Side-chain substitutions in a minibinder against shikimate kinase

The target was shikimate kinase: MSKRYEKIFLIGMPGCGKTTMGKVLAKELKYNFYDMDDYIEEMSGKTIKEIFSKSEEHFRDLETEACKHLNKKRRSVISTGGGVIKRDENIDIIKENSLVVFINRPVEKIIEDVDINSRPLLQGGKERLYNLYNERIYKYKKAADIEIINEGFIRDTIDSIKREVKGKIKE

The starting design was a 64-residue minibinder: MSKEEEVFELFFEFFSLWMDGEPPEKIAEVMKKLKKINPKVYDFLKKFLKNNGEKEILEELKKI

Backbone model:
Amino acid sequence: MSKRYEKIFLIGMPGCGKTTMGKVLAKELKYNFYDMDDYIEEMSGKTIKEIFSKSEEHFRDLETEACKHLNKKRRSVISTGGGVIKRDENIDIIKENSLVVFINRPVEKIIEDVDINSRPLLQGGKERLYNLYNERIYKYKKAADIEIINEGFIRDTIDSIKREVKGKIKE
Amino acid sequence: MSKEEEVFELFFEFFSLWMDGEPPEKIAEVMKKLKKINPKVYDFLKKFLKNNGEKEILEELKKI
Repeated sequence: MSKRYEKIFLIGMPGCGKTTMGKVLAKELKYNFYDMDDYIEEMSGKTIKEIFSKSEEHFRDLETEACKHLNKKRRSVISTGGGVIKRDENIDIIKENSLVVFINRPVEKIIEDVDINSRPLLQGGKERLYNLYNERIYKYKKAADIEIINEGFIRDTIDSIKREVKGKIKE
Repeated sequence: MSKEEEVFELFFEFFSLWMDGEPPEKIAEVMKKLKKINPKVYDFLKKFLKNNGEKEILEELKKI
């Protein structure tokens, strides 16, 4: 019998749709929704910009504290910032009692288009772009319990998440 | 480091920061350097940001 979770953390690179799909997913599961960056602003009383203007390290500390606080929430979907995977501590915290879902927006076509369109300006670099991408994708895949491919169709992606979390979360 | 090499390194630094979801200010600092040494690469990356809906970064670029 598998453990049944009351929390889903959504991870992924910027622009993968974590917040947009997280809101819809939470509504359809009858779960609460939290955006980690919004939560950091509420905790600190400052905007993300104000926090970073003082220190990136201070923002990372607040991000870790937000992970600790949000890990205590029940029946919740949490969308994370792109930097959450920068600290292994954050991953350890969120995996302790949550189902971690990686929303993978395949960027191979974007990387290929950038390489093709940049050639008049710069020579070479396709392999280096893929290396940058693969290093980050590896970290997300290592952190995740579930990987969902977002091909750009929000409804299909949400339905895929719902299918993959079925039987693993408390209803 | 040659200017070509510097532009090449800044180009990939931009994508590293962007893929990591780094603060718009950090990306804008890289863009500021690119704007000075290779405006065509700057314009290319600005268009990339527009095409990807990066409103906050684009707002920071107005300051440089």

All structures and binding outcomes described here come from computation rather than experiment.

The first design combined F11W and S16E in the binder's first helix, where F11 lay against target V114, S118 and L122, and S16 hydrogen-bonded to target R136. Predicted binding was severely impaired. The complex could not be modelled reliably, so neither substitution could be singled out as the cause.

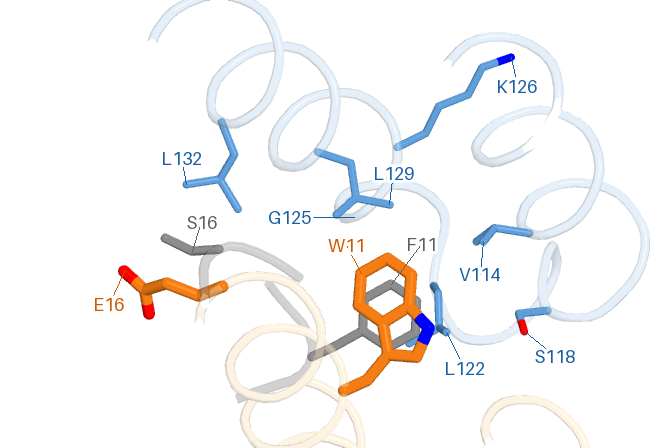
F11W and S16E near target V114, S118, L122 and L132, with old side chains gray, new ones orange and target residues blue. The close-ups each come from a single predicted structure, whose polar contacts are dashed; a bond that most other predictions lack is treated as absent in the text.

The next design paired F11W with W18M, replacing a binder tryptophan that only grazed target P14. In the prediction, this looked like a large step backward. Again no dependable binding mode emerged. Both designs shared F11W, but neither tested it alone.

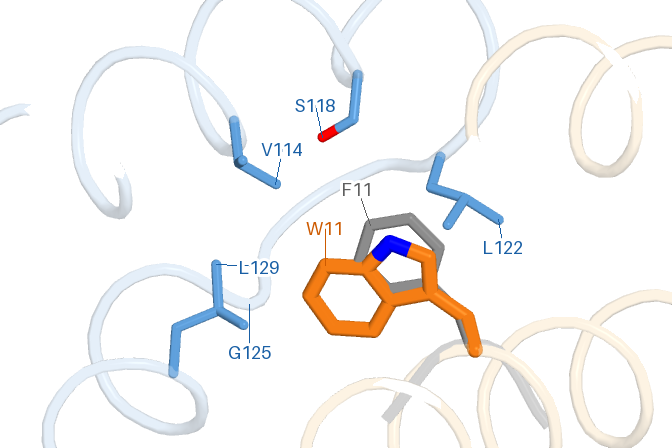
F11W laid onto the earlier design's pose, near target V114, S118, L122 and L129.

F15L and P23L altered a first-helix phenylalanine resting on target V114 and L129, and a loop proline touching target F52. Relative to the current lead, still the starting design, the pair seemed to leave predicted complex formation essentially unaffected. L23 retained the F52 contact, whereas L15 only brushed its neighbours. Gains elsewhere, including a salt bridge from binder E25 to target K49, may have offset the looser fit. Neither substitution was kept.

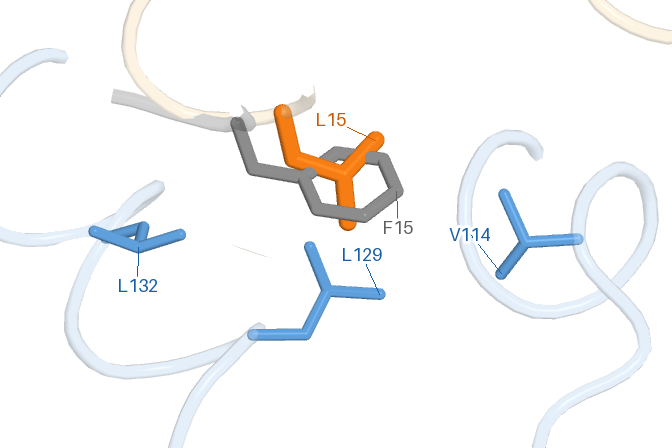
F15L beside target V114, L129 and L132.

S16G and E60R replaced the serine bonded to target R136 and a fourth-helix glutamate paired with target K49. With both applied, computed binding fell sharply. No reliable complex was obtained. Glycine may have loosened the helix, and arginine could have repelled K49, but these effects were not separated.

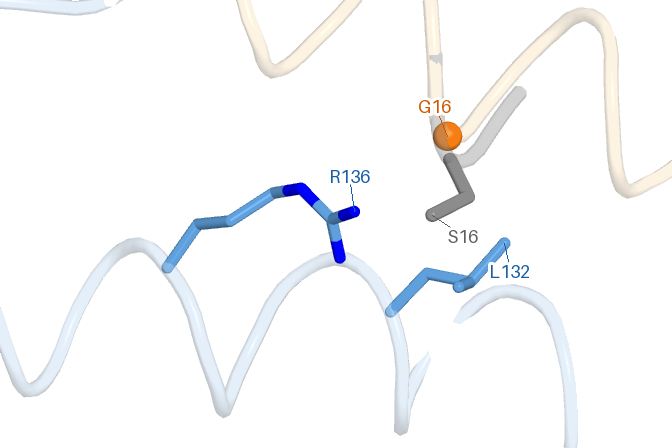
S16G beside target L132 and R136.

E22K was combined with E60G, a substitution at the binder's partner for target K49. The loop residue E22 formed salt bridges with target R60 and K86, although it lay near the like-charged target E56. In terms of predicted binding, the variant was impaired. K22 paired with E56 but now faced the positive K86, and G60 made no persistent contact. Trading the glutamate's salt bridges for an acidic partner was possibly a poor exchange.

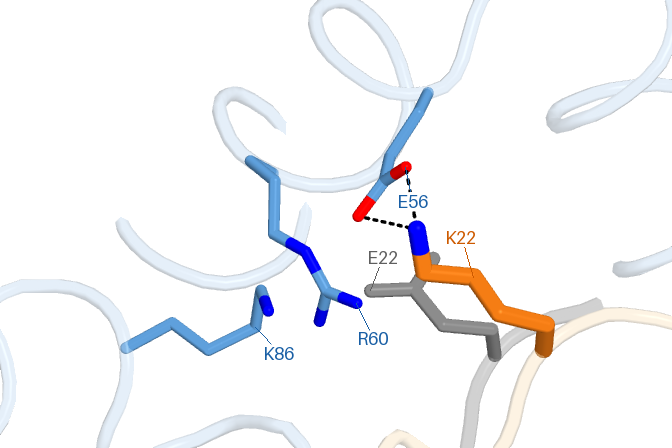
E22K among target E56, R60 and K86.

F12I alone changed a first-helix ring that spanned target G125, R128, L129 and L132. The modelled mutant looked like a step backward. I12 reached only R128 and L129, and binder F15 lost contact with target V114. In this background, the shorter, branched side chain apparently covered the target helix less well.

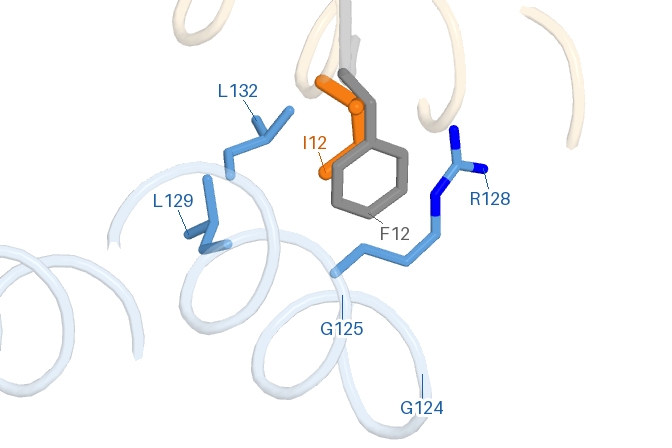
F12I against target G125, R128, L129 and L132.

F12I was then joined with E22K, altering both that ring and the glutamate bridging target R60 and K86. Relative to the current lead, the pair was predicted to disfavor complex formation. I12 touched only R128, and K22 again paired with E56 while lying near K86. Reversing the charge evidently did not make up for the reduced packing.

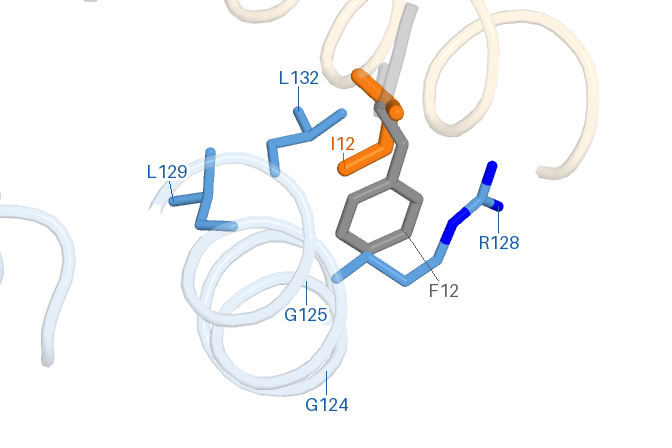
F12I near target G124, G125, R128 and L129.

S16A and E22R replaced the binder's hydrogen-bond partner for target R136 and the same loop glutamate. When both were introduced, expected binding went down. A16 merely skimmed target L132, while R22 met target F52 and paired with E56, close to the positive K86. Loss of the serine hydroxyl and of the original salt bridges could each have contributed.

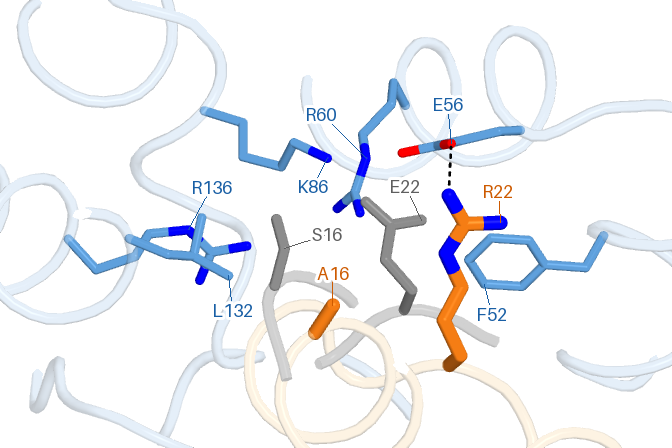
E22R and S16A with target F52, E56, R60, K86, L132 and R136.

S16Y and K40Y placed tyrosines at the serine facing target R136 and at a third-helix lysine lying against target L121. Computed binding was greatly impaired. The model gave no trustworthy arrangement of the two proteins. A bulky ring may not have fitted at position 16, although K40Y could also have been responsible.

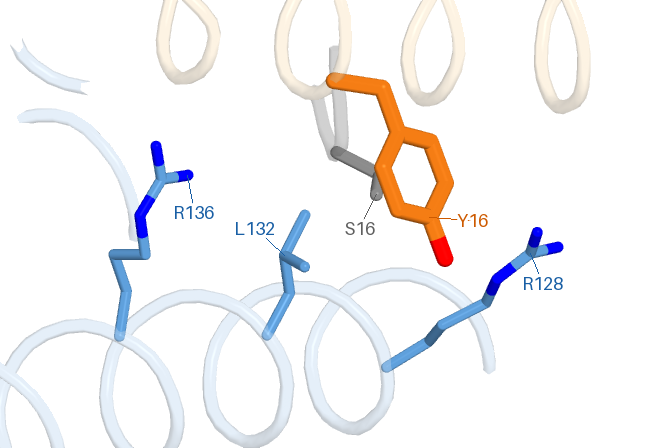
S16Y near target R128, L132 and R136.

F15H, at the ring contacting target V114 and L129, was combined with E22K, at the glutamate paired with target R60 and K86. The prediction pointed to a major setback. The binder could not be placed with confidence. Earlier E22K designs had still docked, suggesting that a polar histidine was poorly suited to the nonpolar surface facing position 15.

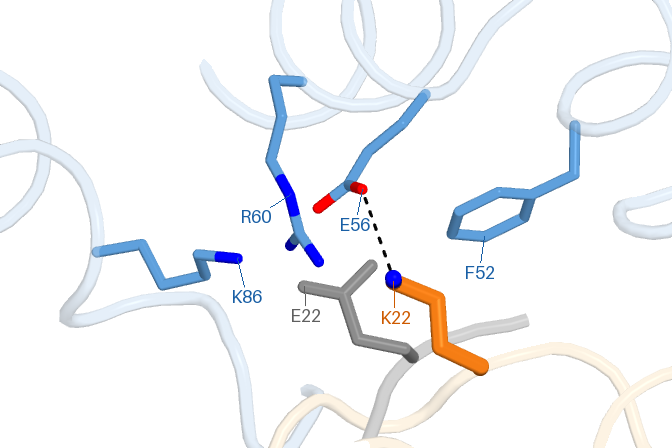
E22K near target F52, E56, R60 and K86.

E22N and E25D neutralized that loop glutamate and shortened a second-helix glutamate resting against target K49. Compared with the current lead, they seemed to disfavor complex formation in the model. D25 still touched K49, while N22 contacted target F52 and formed no salt bridge. Like the other position 22 variants, this suggested that pairing with the basic residues mattered more than relieving repulsion from E56.

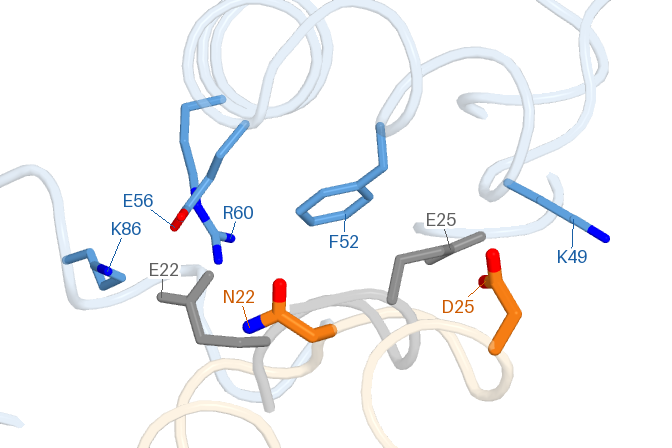
E22N and E25D with target K49, F52, E56, R60 and K86.

E9A and F11Y replaced a first-helix glutamate paired with target R128 and the ring against target V114, S118 and L122. With these substitutions, predicted binding dropped steeply. No credible complex remained to inspect. Removing a salt bridge and burying a hydroxyl were both plausible costs.

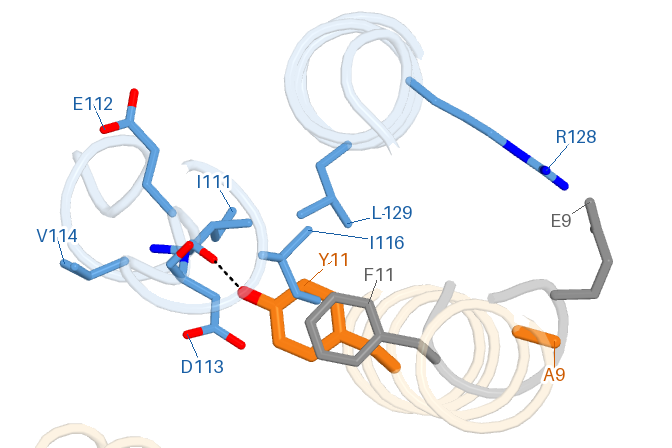
F11Y and E9A with target V114, R128 and L129.

W18V and M19E changed adjacent first-helix residues, the tryptophan that skimmed target P14 and a methionine nestled among target M13, L132, Y133 and R136. Modelled binding was severely impaired. The binder's position was left uncertain. A carboxylate would probably be costly in the methionine's largely nonpolar pocket, though W18V may have added to the loss.

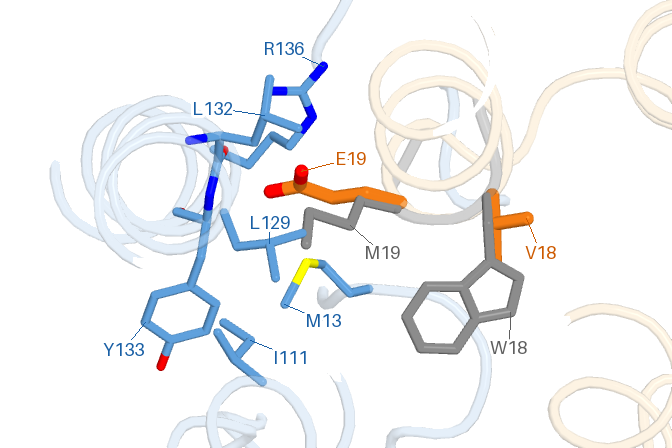
M19E and W18V laid onto the earlier design's pose, near target M13, L132, Y133 and R136.

F44S alone replaced a third-helix ring lying across target V114, N117, S118 and L121. This mutant looked like an improvement in the prediction, and it became the current lead. S44 hydrogen-bonded to S118 and touched target D115, while binder F12 and W18 gained contacts with target L122 and I110, respectively. A small polar residue may have suited this partly polar target loop and let the first helix settle differently.

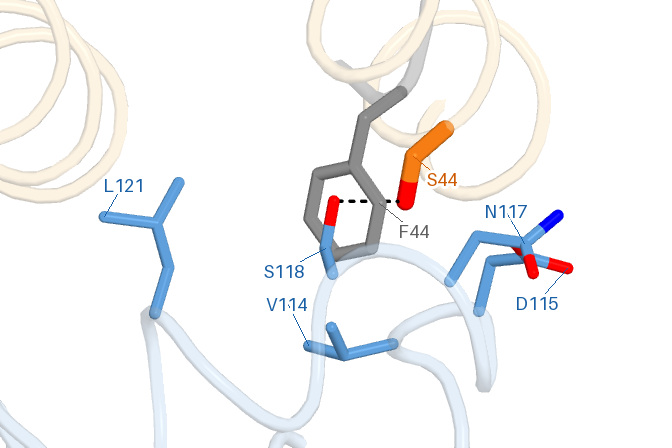
F44S beside target V114, D115, N117, S118 and L121.

On that background, F12I was paired with G21Y. F12 now touched target L122, G125, R128, L129 and L132, whereas the loop residue G21 scarcely reached target P14. Relative to the current lead, the pair was predicted to favor complex formation, and both substitutions were carried forward. I12 contacted only R128. Y21, however, lay against target M13, P14 and G82, and hydrogen-bonded to target K18 and the backbone of target G12 and M13. This new anchor may have outweighed the lost packing, although G21Y was never tested alone.

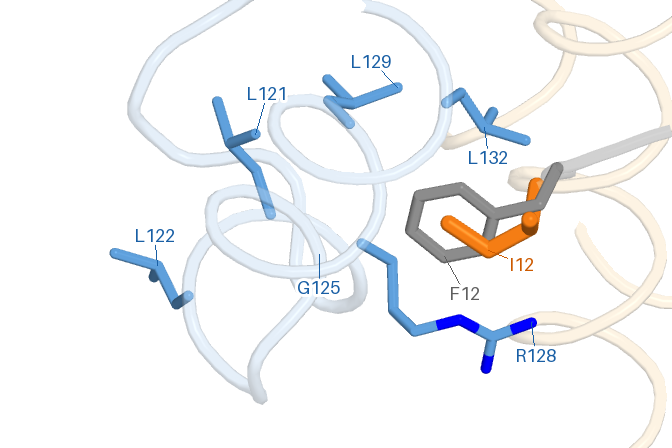
F12I near target L122, G125, R128, L129 and L132.

I12S and E54R altered the isoleucine against target R128 and a binder loop glutamate in marginal contact with target P14. Once they were applied, computed binding went down. S12 hydrogen-bonded to R128, and R54 only grazed target F52. Binder S16, W18 and M19 lost contacts with target L132, I110 and M13, respectively, so the new bond perhaps failed to compensate for a less snug first helix.

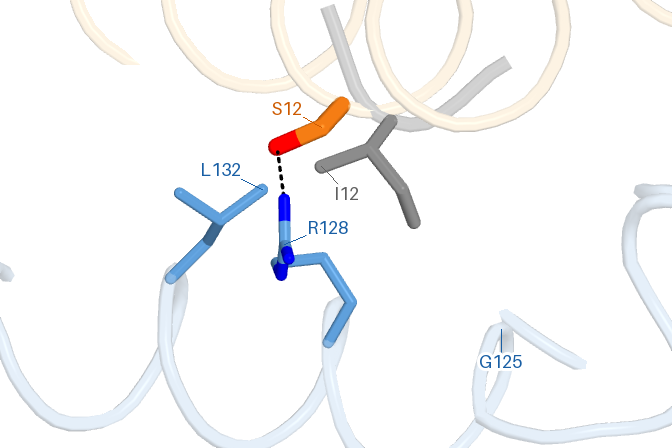
I12S beside target G125, R128 and L132.

M19W and E25D changed the methionine contacting target M13, L132 and R136, and a glutamate that now only brushed target K49. As for predicted binding, the variant was impaired. W19 spread further, reaching target V107, I110, L129 and Y133, while D25 had no lasting contact. Binder Y21 lost its hydrogen bond to the target M13 backbone, and binder N52 lost those to target R105 and D113. The larger ring may have gained packing at the expense of nearby polar contacts.

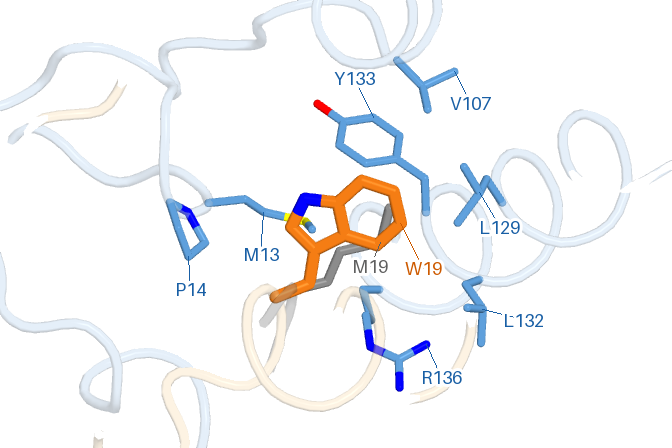
M19W among target M13, V107, L129, L132, Y133 and R136.

Y21R and E54M replaced the tyrosine bonded to target G12, M13 and K18, and the glutamate at the edge of target P14. By computation, this looked like a large step backward. M54 settled against P14, but R21 gave up the tyrosine's contacts for a salt bridge with target D37 and a backbone hydrogen bond to target R60. The site probably needed a flat ring with a hydroxyl, which a flexible cation could not imitate.

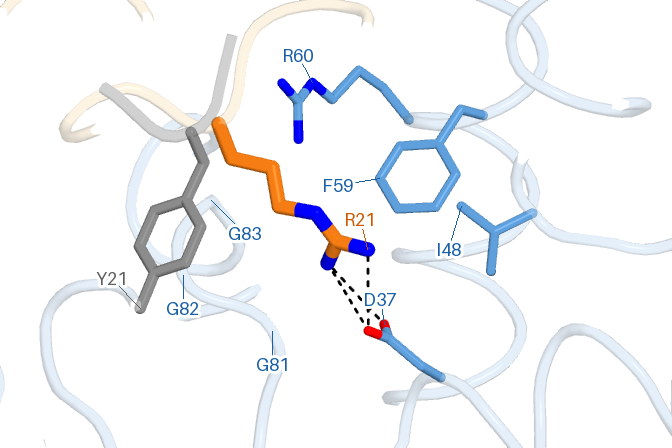
Y21R near target D37, F59, R60 and G82.

F11W and I12A changed neighbouring residues, with F11 by then resting on target V114, P120 and L121, and I12 on target R128. Relative to the current lead, they seemed to favor complex formation in the model, and both were retained. W11 contacted target P120, L121, G125 and L129, while A12 still touched R128. The indole thus reached surface once covered by F12. Since both earlier F11W designs retained F12, a small neighbour may have made room for tryptophan, although the other differences between those designs could also have mattered.

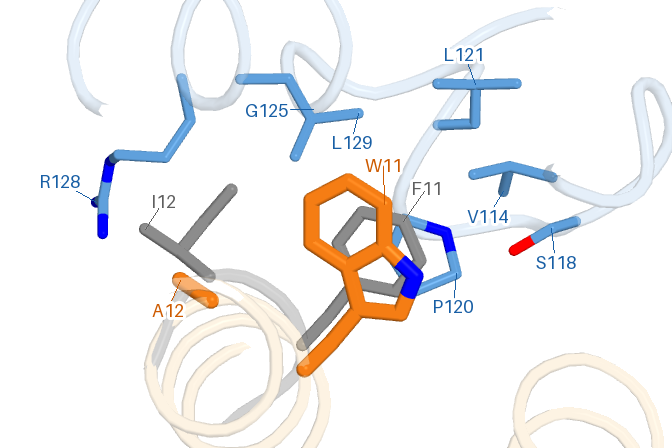
F11W and I12A with target V114, P120, L121, G125, R128 and L129.

This last design was the best overall. It differed from the start by F11W, F12A, G21Y and F44S, and was predicted to bind far better, with a confidently modelled interface.

Its sequence was: MSKEEEVFELWAEFFSLWMDYEPPEKIAEVMKKLKKINPKVYDSLKKFLKNNGEKEILEELKKI

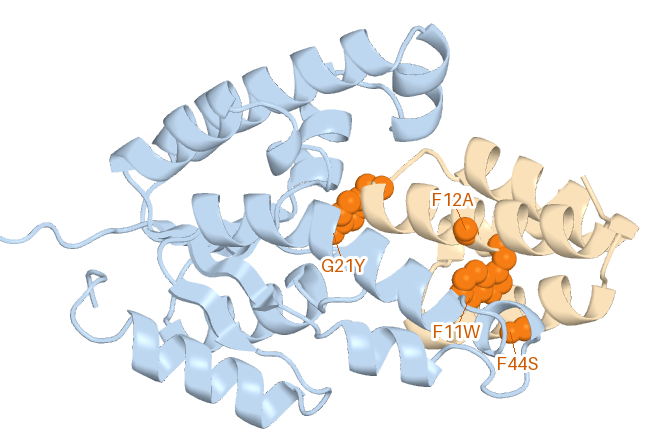
The final complex, with the target pale blue, the binder pale orange and side chains that differ from the start shown as orange spheres.

The predictions favored a first helix presenting nonpolar side chains to the target: F8 and W11 around target P120 and G125, F15 against target V114 and L129, and M19 beside target L132. Tryptophan at position 11 was favored only alongside alanine at 12. In the following binder loop, tyrosine at 21 supplied both packing and hydrogen bonds around target G12, M13, P14 and K18. In the third helix, serine was preferred to phenylalanine at 44, though it made no steady contact in the final model, while F48 covered target I110 and V114 and N52 bonded to target R105 and D113.

Around this core, the favored design matched the target's basic residues with acids: binder E4 with R119, E9 with R128, D20 with R136, E22 with K86, and E25 and E60 with K49. Binder S16 added a hydrogen bond to R136. The predictions argued against replacing S16, removing or reversing the charge at 22, placing histidine at 15, glutamate or tryptophan at 19, or arginine at 21, although each of these was tested only alongside another substitution.